Side-chain requirements for an antibody Fv against a glyoxalase-like domain protein

The site on this glyoxalase-like domain protein from Actinomycetes posed a mixed chemical problem. Its strands displayed methionines and aromatic rings, while the adjoining loops carried many acidic groups, so a binder had to cover nonpolar surface right beside charges that are costly to remove from water. All structures and outcomes below were computed rather than measured, and real binding may differ.

Target sequence: MALKLTMIYQPVADLDRAVTFYRDTLGWDEAWRMGDTTAAFKIPDSEIEVMLDIPTDDPHGQSGFYEVADVDAYFAEKKDSVDFVVQPMDLPPIRYAAFKDPDGNVFRIYHSTDEAPEG

Starting Fv: VH: QVQLVQSGAEVKKPGSSVKVSCKASGGTDVAVIYSWVRQAPGQGLEYLGEVDTVTDRTNYNKKFKGRVTITADKSTSTAYMELSSLRSEDTAVYYCARTDYIIFPVSDPFAYWGQGTMVTVSS VL: DVVMTQSPLSLPVTLGQPASISCRSSQSLVAPFNFSVLNWFQQRPGQSPRRLIYKVSYRSSGVPDRFSGSGSGTDFTLKISRVEAEDVGVYYCMQDLQVPYTFGQGTKLEIK

Modelled complex:
Amino acid sequence: MALKLTMIYQPVADLDRAVTFYRDTLGWDEAWRMGDTTAAFKIPDSEIEVMLDIPTDDPHGQSGFYEVADVDAYFAEKKDSVDFVVQPMDLPPIRYAAFKDPDGNVFRIYHSTDEAPEG
Amino acid sequence: QVQLVQSGAEVKKPGSSVKVSCKASGGTDVAVIYSWVRQAPGQGLEYLGEVDTVTDRTNYNKKFKGRVTITADKSTSTAYMELSSLRSEDTAVYYCARTDYIIFPVSDPFAYWGQGTMVTVSS
Amino acid sequence: DVVMTQSPLSLPVTLGQPASISCRSSQSLVAPFNFSVLNWFQQRPGQSPRRLIYKVSYRSSGVPDRFSGSGSGTDFTLKISRVEAEDVGVYYCMQDLQVPYTFGQGTKLEIK
């Protein structure tokens, strides 16, 4: 089952300083903001975004977010060979898990979930 | 089950200050945001600001021009909102609300609300 | 500031009939993973607000399934499939994407 990198998560201490770097020094386009703690920038000529965040609680640090077709299926396939530090869980609007490589680098994997209104 | 209990009603004169408390019981007290919202008589809801209990970051609605100060005491699981230079239009019920942080970007926004504290400003 | 506009502001409904409340934002409310940061609160007479729906469509624990939320971007809807007497109160939408967080004006639901 393939992993598709969609976003790079980068914790920052000072959002305004980080935004100044990405917007003014690199000249990248700001994609969106959330509150006063999070901003994202488009990587030029790519579909991937860099998400800059002042974390409240983030035990994983800098990491990639990878879309998979089915988090639970991926977990079942890999659980005996890969160190899942977060087992599959619901985090609406996504299903989520996380694993580490042998050097402790974190992969965050997800798939989108929808809760349709019942007619 | 988290429960938020606020301090009692207050009657204040214009120009004075009020400090309202919001004590949480139950649940975890890690990675919590306390927000304050007010409701003038017969009116809608208005956000004042919040404090993040892990980072001590605050956000305030600029409408209040620095008259609002929001703090939290983790040892007692109590949040505080102080509004200074009171005016008659500050007469309202003041609510605390709580957001629990789970894993970025996912939070449980404004999941719990206190009972409200009536603040009356009159001469 | 993001302006939240509700309609109708007054909603008389016959018991057992459906109700629908519209909420429109002055700016798009889309955040990462294509979710929206739009919430619905109920305030019964004399009570504190309580959250019904968060992130457009996710019901809070203990909220009956007759309540549903939908929408995206700037246009959002709260539906009650069959209004019950306990549903009387004022309903507010709220965005939590940009500080200051802002509420709609409220929709007063009454039994006629």

Binder residues are marked HC (heavy chain) or LC (light chain), and unmarked residues belong to the target. Numbering is sequential along each chain and follows no antibody scheme. Each step was built on and compared with the reference, meaning the best design up to that point.

The first step swapped P to I at position 105 of HC, in CDR-H3, where the proline lay against F65. The predicted binding outcome was a wash, and the starting design remained the reference. The isoleucine touched T38 and M51, while neighboring HC F104 left M34 and T38 for F65. The two positions appeared to trade partners with little net effect.

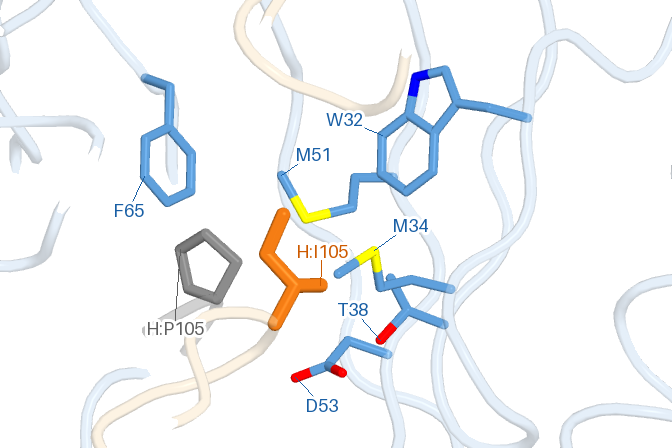
P to I at HC position 105 near target T38, M51 and F65, with the old side chain gray, the new one orange and target residues blue. Each close-up shows one of several predicted models, with close polar atoms joined by dashes; some don't hold up in repeat predictions, and the text doesn't count them.

Next came F to H at position 104 of HC, whose phenyl ring had rested among Y9, M34, T38, M51 and D53. When this swap was modeled, the complex was stabilized, and the variant became the reference. The histidine hydrogen-bonded to T37 and D53 and touched T56, while HC P105 took over the packing on M34, T38 and M51. A smaller ring probably fitted better beside the D53 carboxylate and let the proline settle onto the strands.

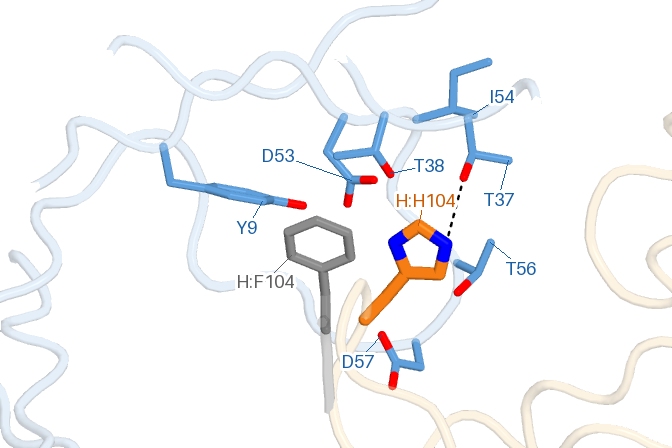
F to H at HC position 104, with target T37, D53 and T56.

Two CDR-H2 swaps followed together, D to T at position 52 and R to F at position 57 of HC. The aspartate had only grazed T37, whereas the arginine formed a salt bridge with D36 and leaned on I54. The pair seemed to diminish predicted affinity and was dropped. The phenylalanine retained I54, the threonine found no lasting partner, and the Fv shifted, with HC N59 losing its hold on D36. Weaker engagement of D36 was a plausible cause, though neither swap was tested alone.

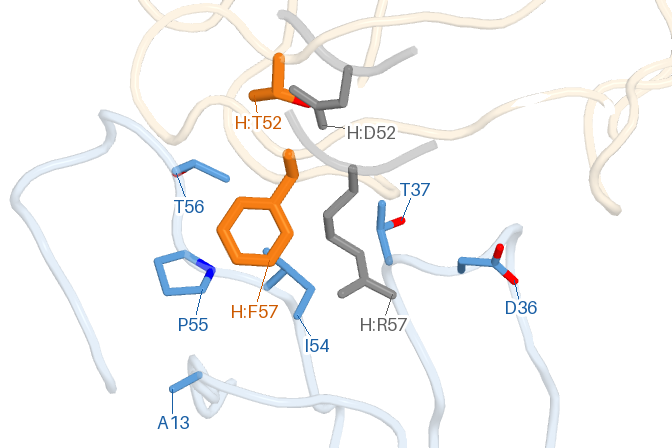
D to T at HC position 52 and R to F at HC position 57, with target D36, T37 and I54.

R to K at position 57 of HC exchanged that same partner of D36 and I54 for another cation. Against the reference, the computed binding outcome was a loss. The lysine touched D36 without forming a salt bridge and did not reach I54. Positive charge alone was apparently insufficient, perhaps because the site needed the reach and hydrogen-bonding geometry of arginine.

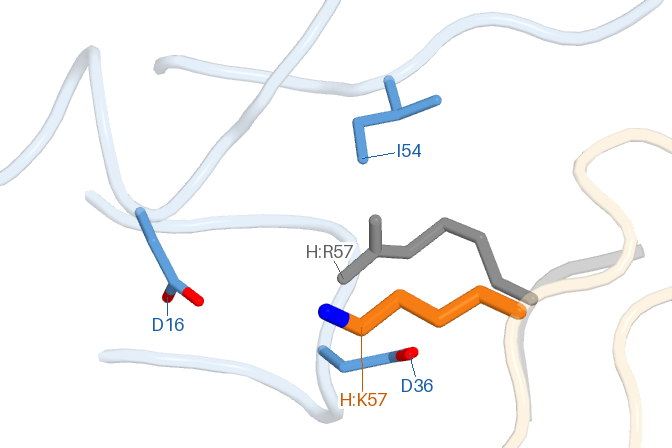
R to K at HC position 57, with target D36 and I54.

In CDR-L1, A to F at position 31 of LC replaced a methyl group that brushed W32 and M34. The modeled complex was strongly destabilized, and alanine stayed. No reliable binding arrangement emerged, so new contacts could not be assigned, but the ring may have been too large for this position.

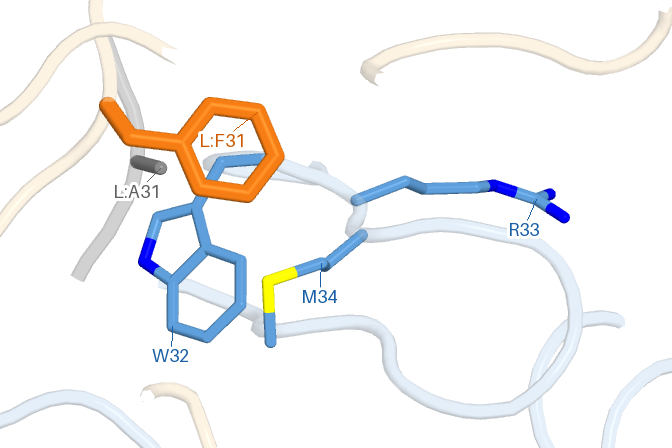
A to F at LC position 31, with target W32, R33 and M34.

The next step combined V to K at position 99 and Y to K at position 101 of LC, two CDR-L3 residues in marginal contact with G35. Together they appeared to lower predicted affinity and were not kept. LC K99 packed against G35 and formed a salt bridge with D36, while LC K101 made no persistent contact. Meanwhile HC N59 lost D36 and HC R57 lost I54, suggesting that the new ion pair came at the expense of existing interactions.

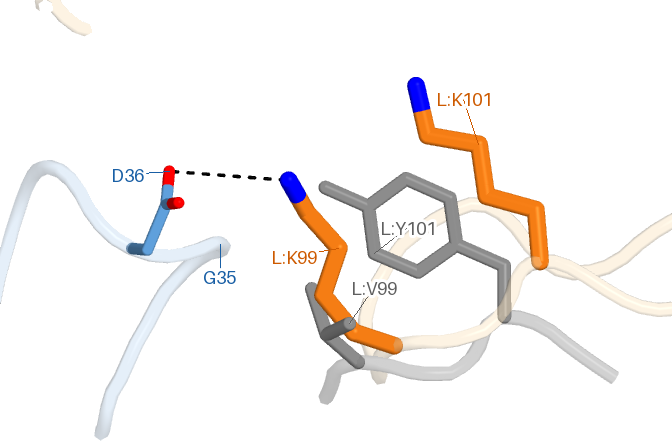
V to K at LC position 99 and Y to K at LC position 101, with target G35 and D36.

N to R at position 59 of HC changed a CDR-H2 amide that lay against D36 and hydrogen-bonded to it. The predicted outcome for binding was a large loss, so asparagine was retained. The arginine did form a salt bridge with D36, and the contacts alone did not explain the penalty. One possibility was crowding of like charges around a carboxylate already paired with HC R57.

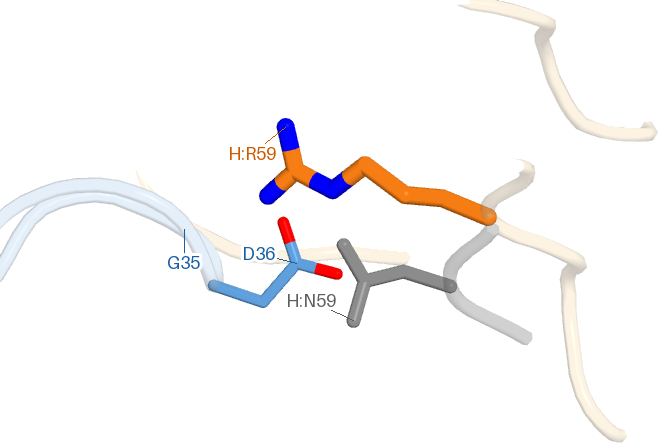
N to R at HC position 59, with target G35 and D36.

Back in CDR-H3, V to M at position 106 of HC lengthened a side chain that touched L91. Once modeled, the swap destabilized the complex and was set aside. The methionine reached F65, L91, I94 and Y96, but the Fv moved, separating HC I103 from L91 and HC R57 from I54. The wider local packing probably failed to repay the disturbance elsewhere.

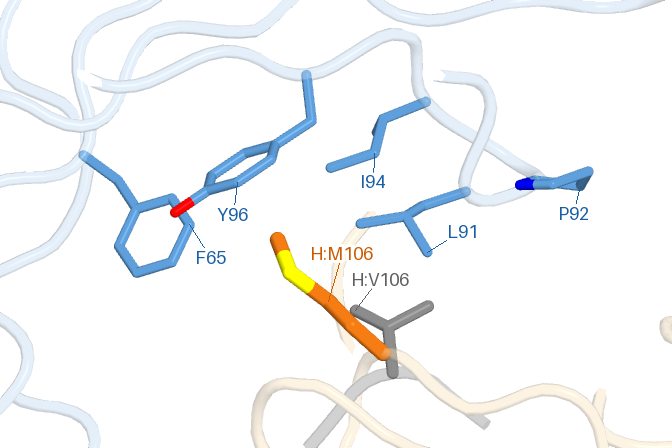
V to M at HC position 106, with target F65, L91, I94 and Y96.

R to H at position 57 of HC again replaced the arginine that paired with D36 and rested on I54. It seemed to reduce predicted affinity sharply, leaving the reference unchanged. The histidine only skimmed D36 and T37. Being short and mostly neutral, it presumably could not substitute for the salt bridge.

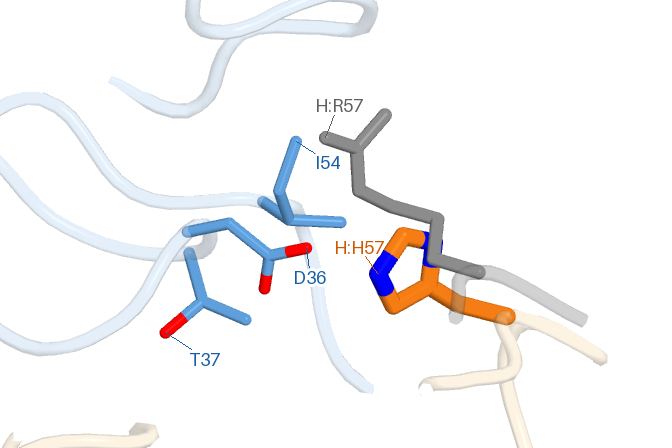
R to H at HC position 57, with target D36, T37 and I54.

H to P at position 104 of HC replaced the imidazole that hydrogen-bonded to T37 and D53 and touched T56. The computed binding outcome was about even, and histidine was carried forward. The proline packed against Y9 and made neither hydrogen bond. This suggested that the earlier gain over phenylalanine owed something to reduced bulk, and that the hydrogen bonds were dispensable.

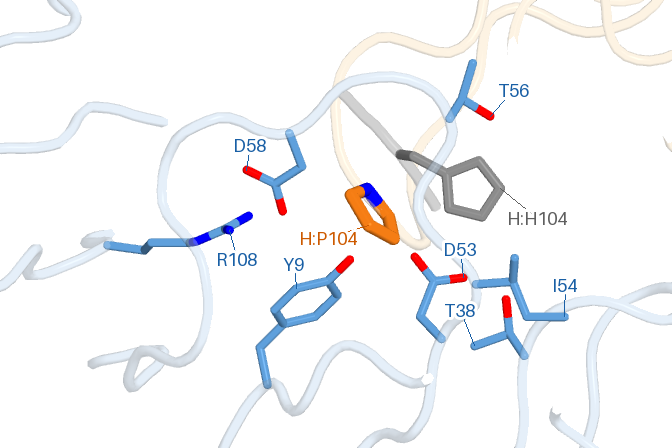
H to P at HC position 104, with target Y9, D53 and T56.

A to R at position 31 of LC put a long, charged side chain where alanine had lightly met W32 and M34. In the model the complex was greatly destabilized, and the swap was discarded. The Fv could not be placed with confidence. Since phenylalanine and arginine differ in chemistry but are both large, limited room was the simplest inference.

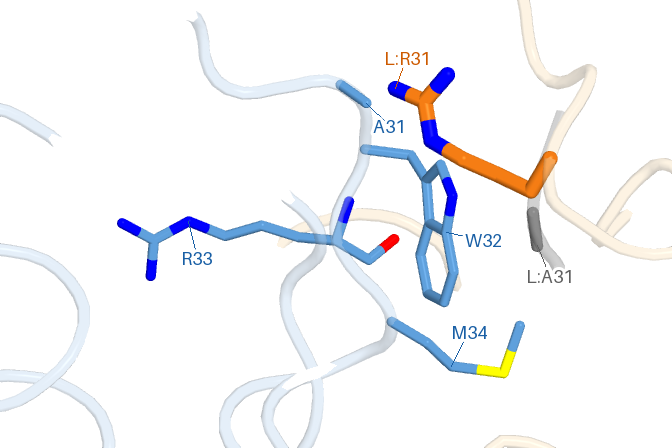
A to R at LC position 31, with target W32, R33 and M34.

Another step paired T to F at position 55 with R to N at position 57 of HC. The threonine had sat at the fringe of I54 and P55, and the arginine had engaged D36 and I54. The combination appeared to weaken predicted affinity severely and was not adopted. It gave no dependable structure to inspect. Loss of the arginine fitted the other results at that position, but the added ring could also have contributed.

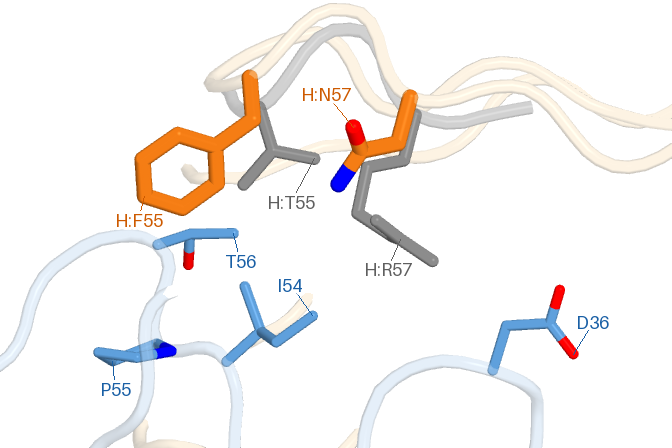
T to F at HC position 55 and R to N at HC position 57, with target D36, I54 and P55.

T to H at position 55 of HC then accompanied H to Y at position 104 of HC. The threonine had scarcely met I54 and P55, while the original histidine contacted T37, D53 and T56. Relative to the reference, the expected binding outcome was a heavy loss, and neither swap was kept. HC H55 packed against T37 and I54 and hydrogen-bonded to the I54 backbone, whereas HC Y104 merely lay against D53. A poor fit for large rings at HC position 104 was plausible, although the two effects could not be separated.

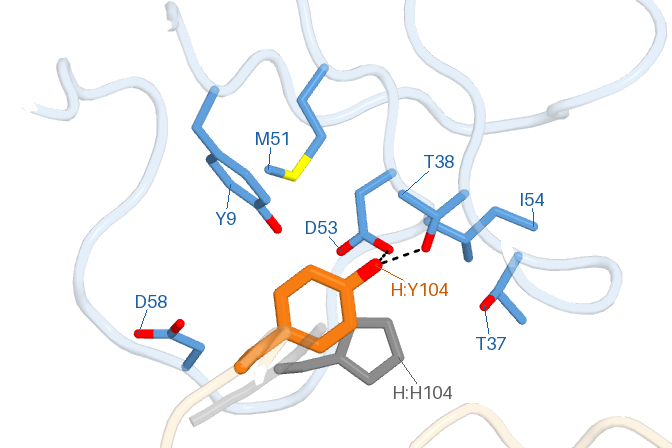
H to Y at HC position 104, with target Y9, T37 and D53.

F to R at position 33 of LC replaced a CDR-L1 ring seated among M7, F65, I94 and Y110. When it was modeled, the complex was markedly destabilized, so phenylalanine remained. The placement of the Fv was too uncertain to read contacts from. This largely nonpolar patch probably offered little compensation for burying a charge.

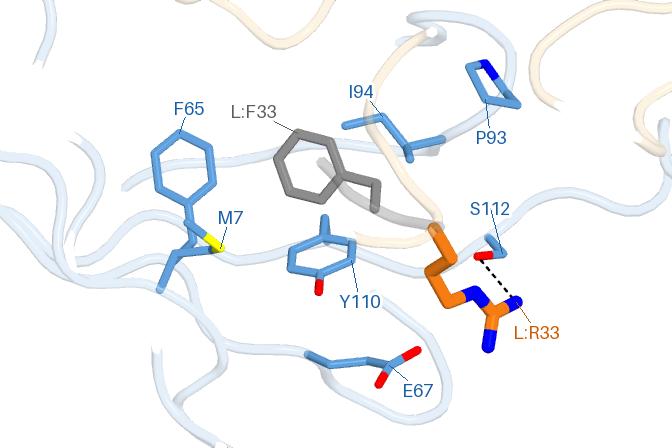
F to R at LC position 33, with target M7, F65, I94 and Y110.

One residue earlier, P to M at position 32 of LC changed a proline that lay on W32 and M34. This seemed to enhance predicted affinity greatly, and the variant became the reference. The methionine kept W32 and extended to M51, while LC A31 closed onto W32, HC P105 onto D53 and LC Y54 onto P92. A flexible nonpolar chain likely filled this methionine-rich surface better, and removing proline may also have relaxed the loop.

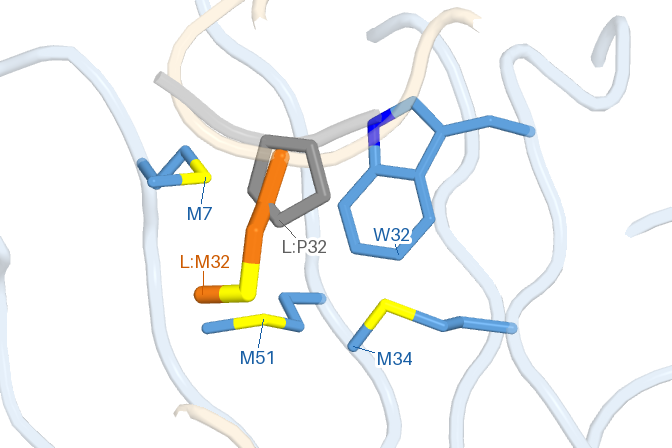
P to M at LC position 32, with target W32, M34 and M51.

V to F at position 106 of HC was then combined with V to L at position 99 of LC. The former valine had packed against L91, and the latter had just reached G35. The predicted binding outcome was a gain, and both swaps entered the reference. HC F106 covered F65, L91, P93 and I94, and LC L99 lay along G35 and D36 without adding charge, although HC R57 and HC N59 lost some packing. Broader nonpolar coverage was a likely reason. A rigid ring may have suited HC position 106 better than methionine had, but the background had changed and neither swap could be credited alone.

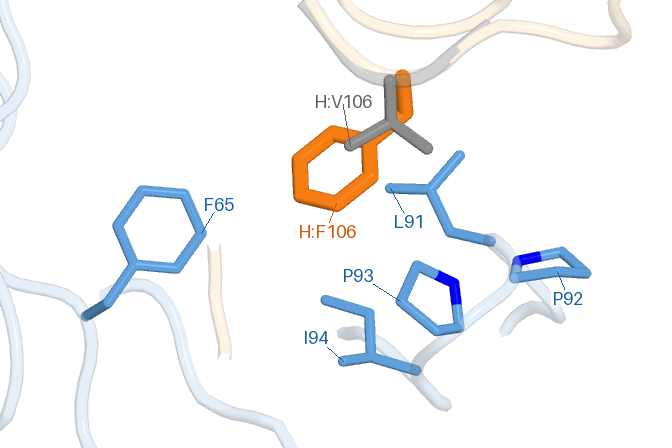
V to F at HC position 106, with target F65, L91, P93 and I94.

Y to F at position 101 of LC removed the hydroxyl from a residue in faint contact with G35. The modeled stability of the complex was essentially unaffected, and tyrosine stayed. The phenylalanine had no consistent target partner, suggesting that the hydroxyl had contributed little.

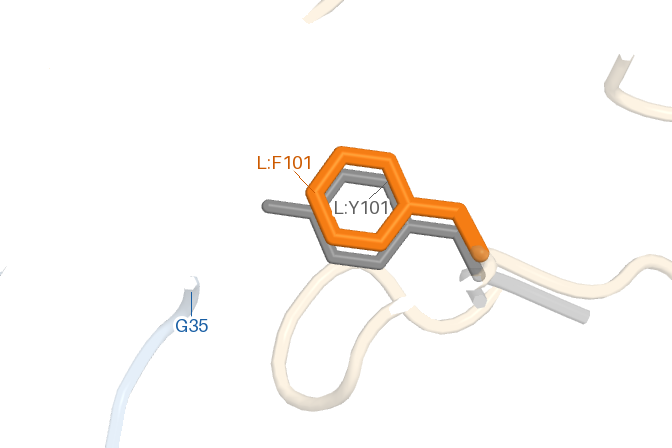
Y to F at LC position 101, with target G35.

The best design of the series carried F to H at position 104 and V to F at position 106 of HC, with P to M at position 32 and V to L at position 99 of LC. Its predicted binding ranked far above that of the start, and its interface was modeled with confidence.

Final Fv: VH: QVQLVQSGAEVKKPGSSVKVSCKASGGTDVAVIYSWVRQAPGQGLEYLGEVDTVTDRTNYNKKFKGRVTITADKSTSTAYMELSSLRSEDTAVYYCARTDYIIHPFSDPFAYWGQGTMVTVSS VL: DVVMTQSPLSLPVTLGQPASISCRSSQSLVAMFNFSVLNWFQQRPGQSPRRLIYKVSYRSSGVPDRFSGSGSGTDFTLKISRVEAEDVGVYYCMQDLQLPYTFGQGTKLEIK

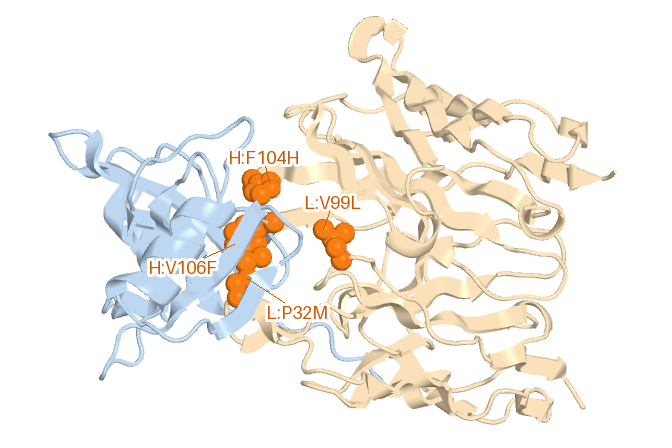
The whole final complex, with the target pale blue, the binder pale orange and side chains that differ from the start as orange spheres.

Overall, the predictions favored nonpolar side chains from CDR-L1 and CDR-H3 over the target's strands. These were methionine at LC position 32 against W32, M34 and M51, phenylalanine at LC position 33 against M7, F65, I94 and Y110, and proline or isoleucine at HC position 105. Phenylalanine at HC position 106 was favored in combination with leucine at LC position 99. HC I102 and HC I103 on L91, and LC K55 and LC Y58 around P92 and P93, also lined the interface but were never varied.

At the acidic edge, the predictions favored arginine at HC position 57 and neutral asparagine at HC position 59 as partners for D36, with a compact histidine or proline at HC position 104 near D53. They argued against extra cations around D36, charge at LC position 33, bulk at LC position 31 and probably large aromatic rings at HC position 104. An added salt bridge or wider packing did not by itself improve predicted binding, so each swap was best judged together with the contacts it displaced.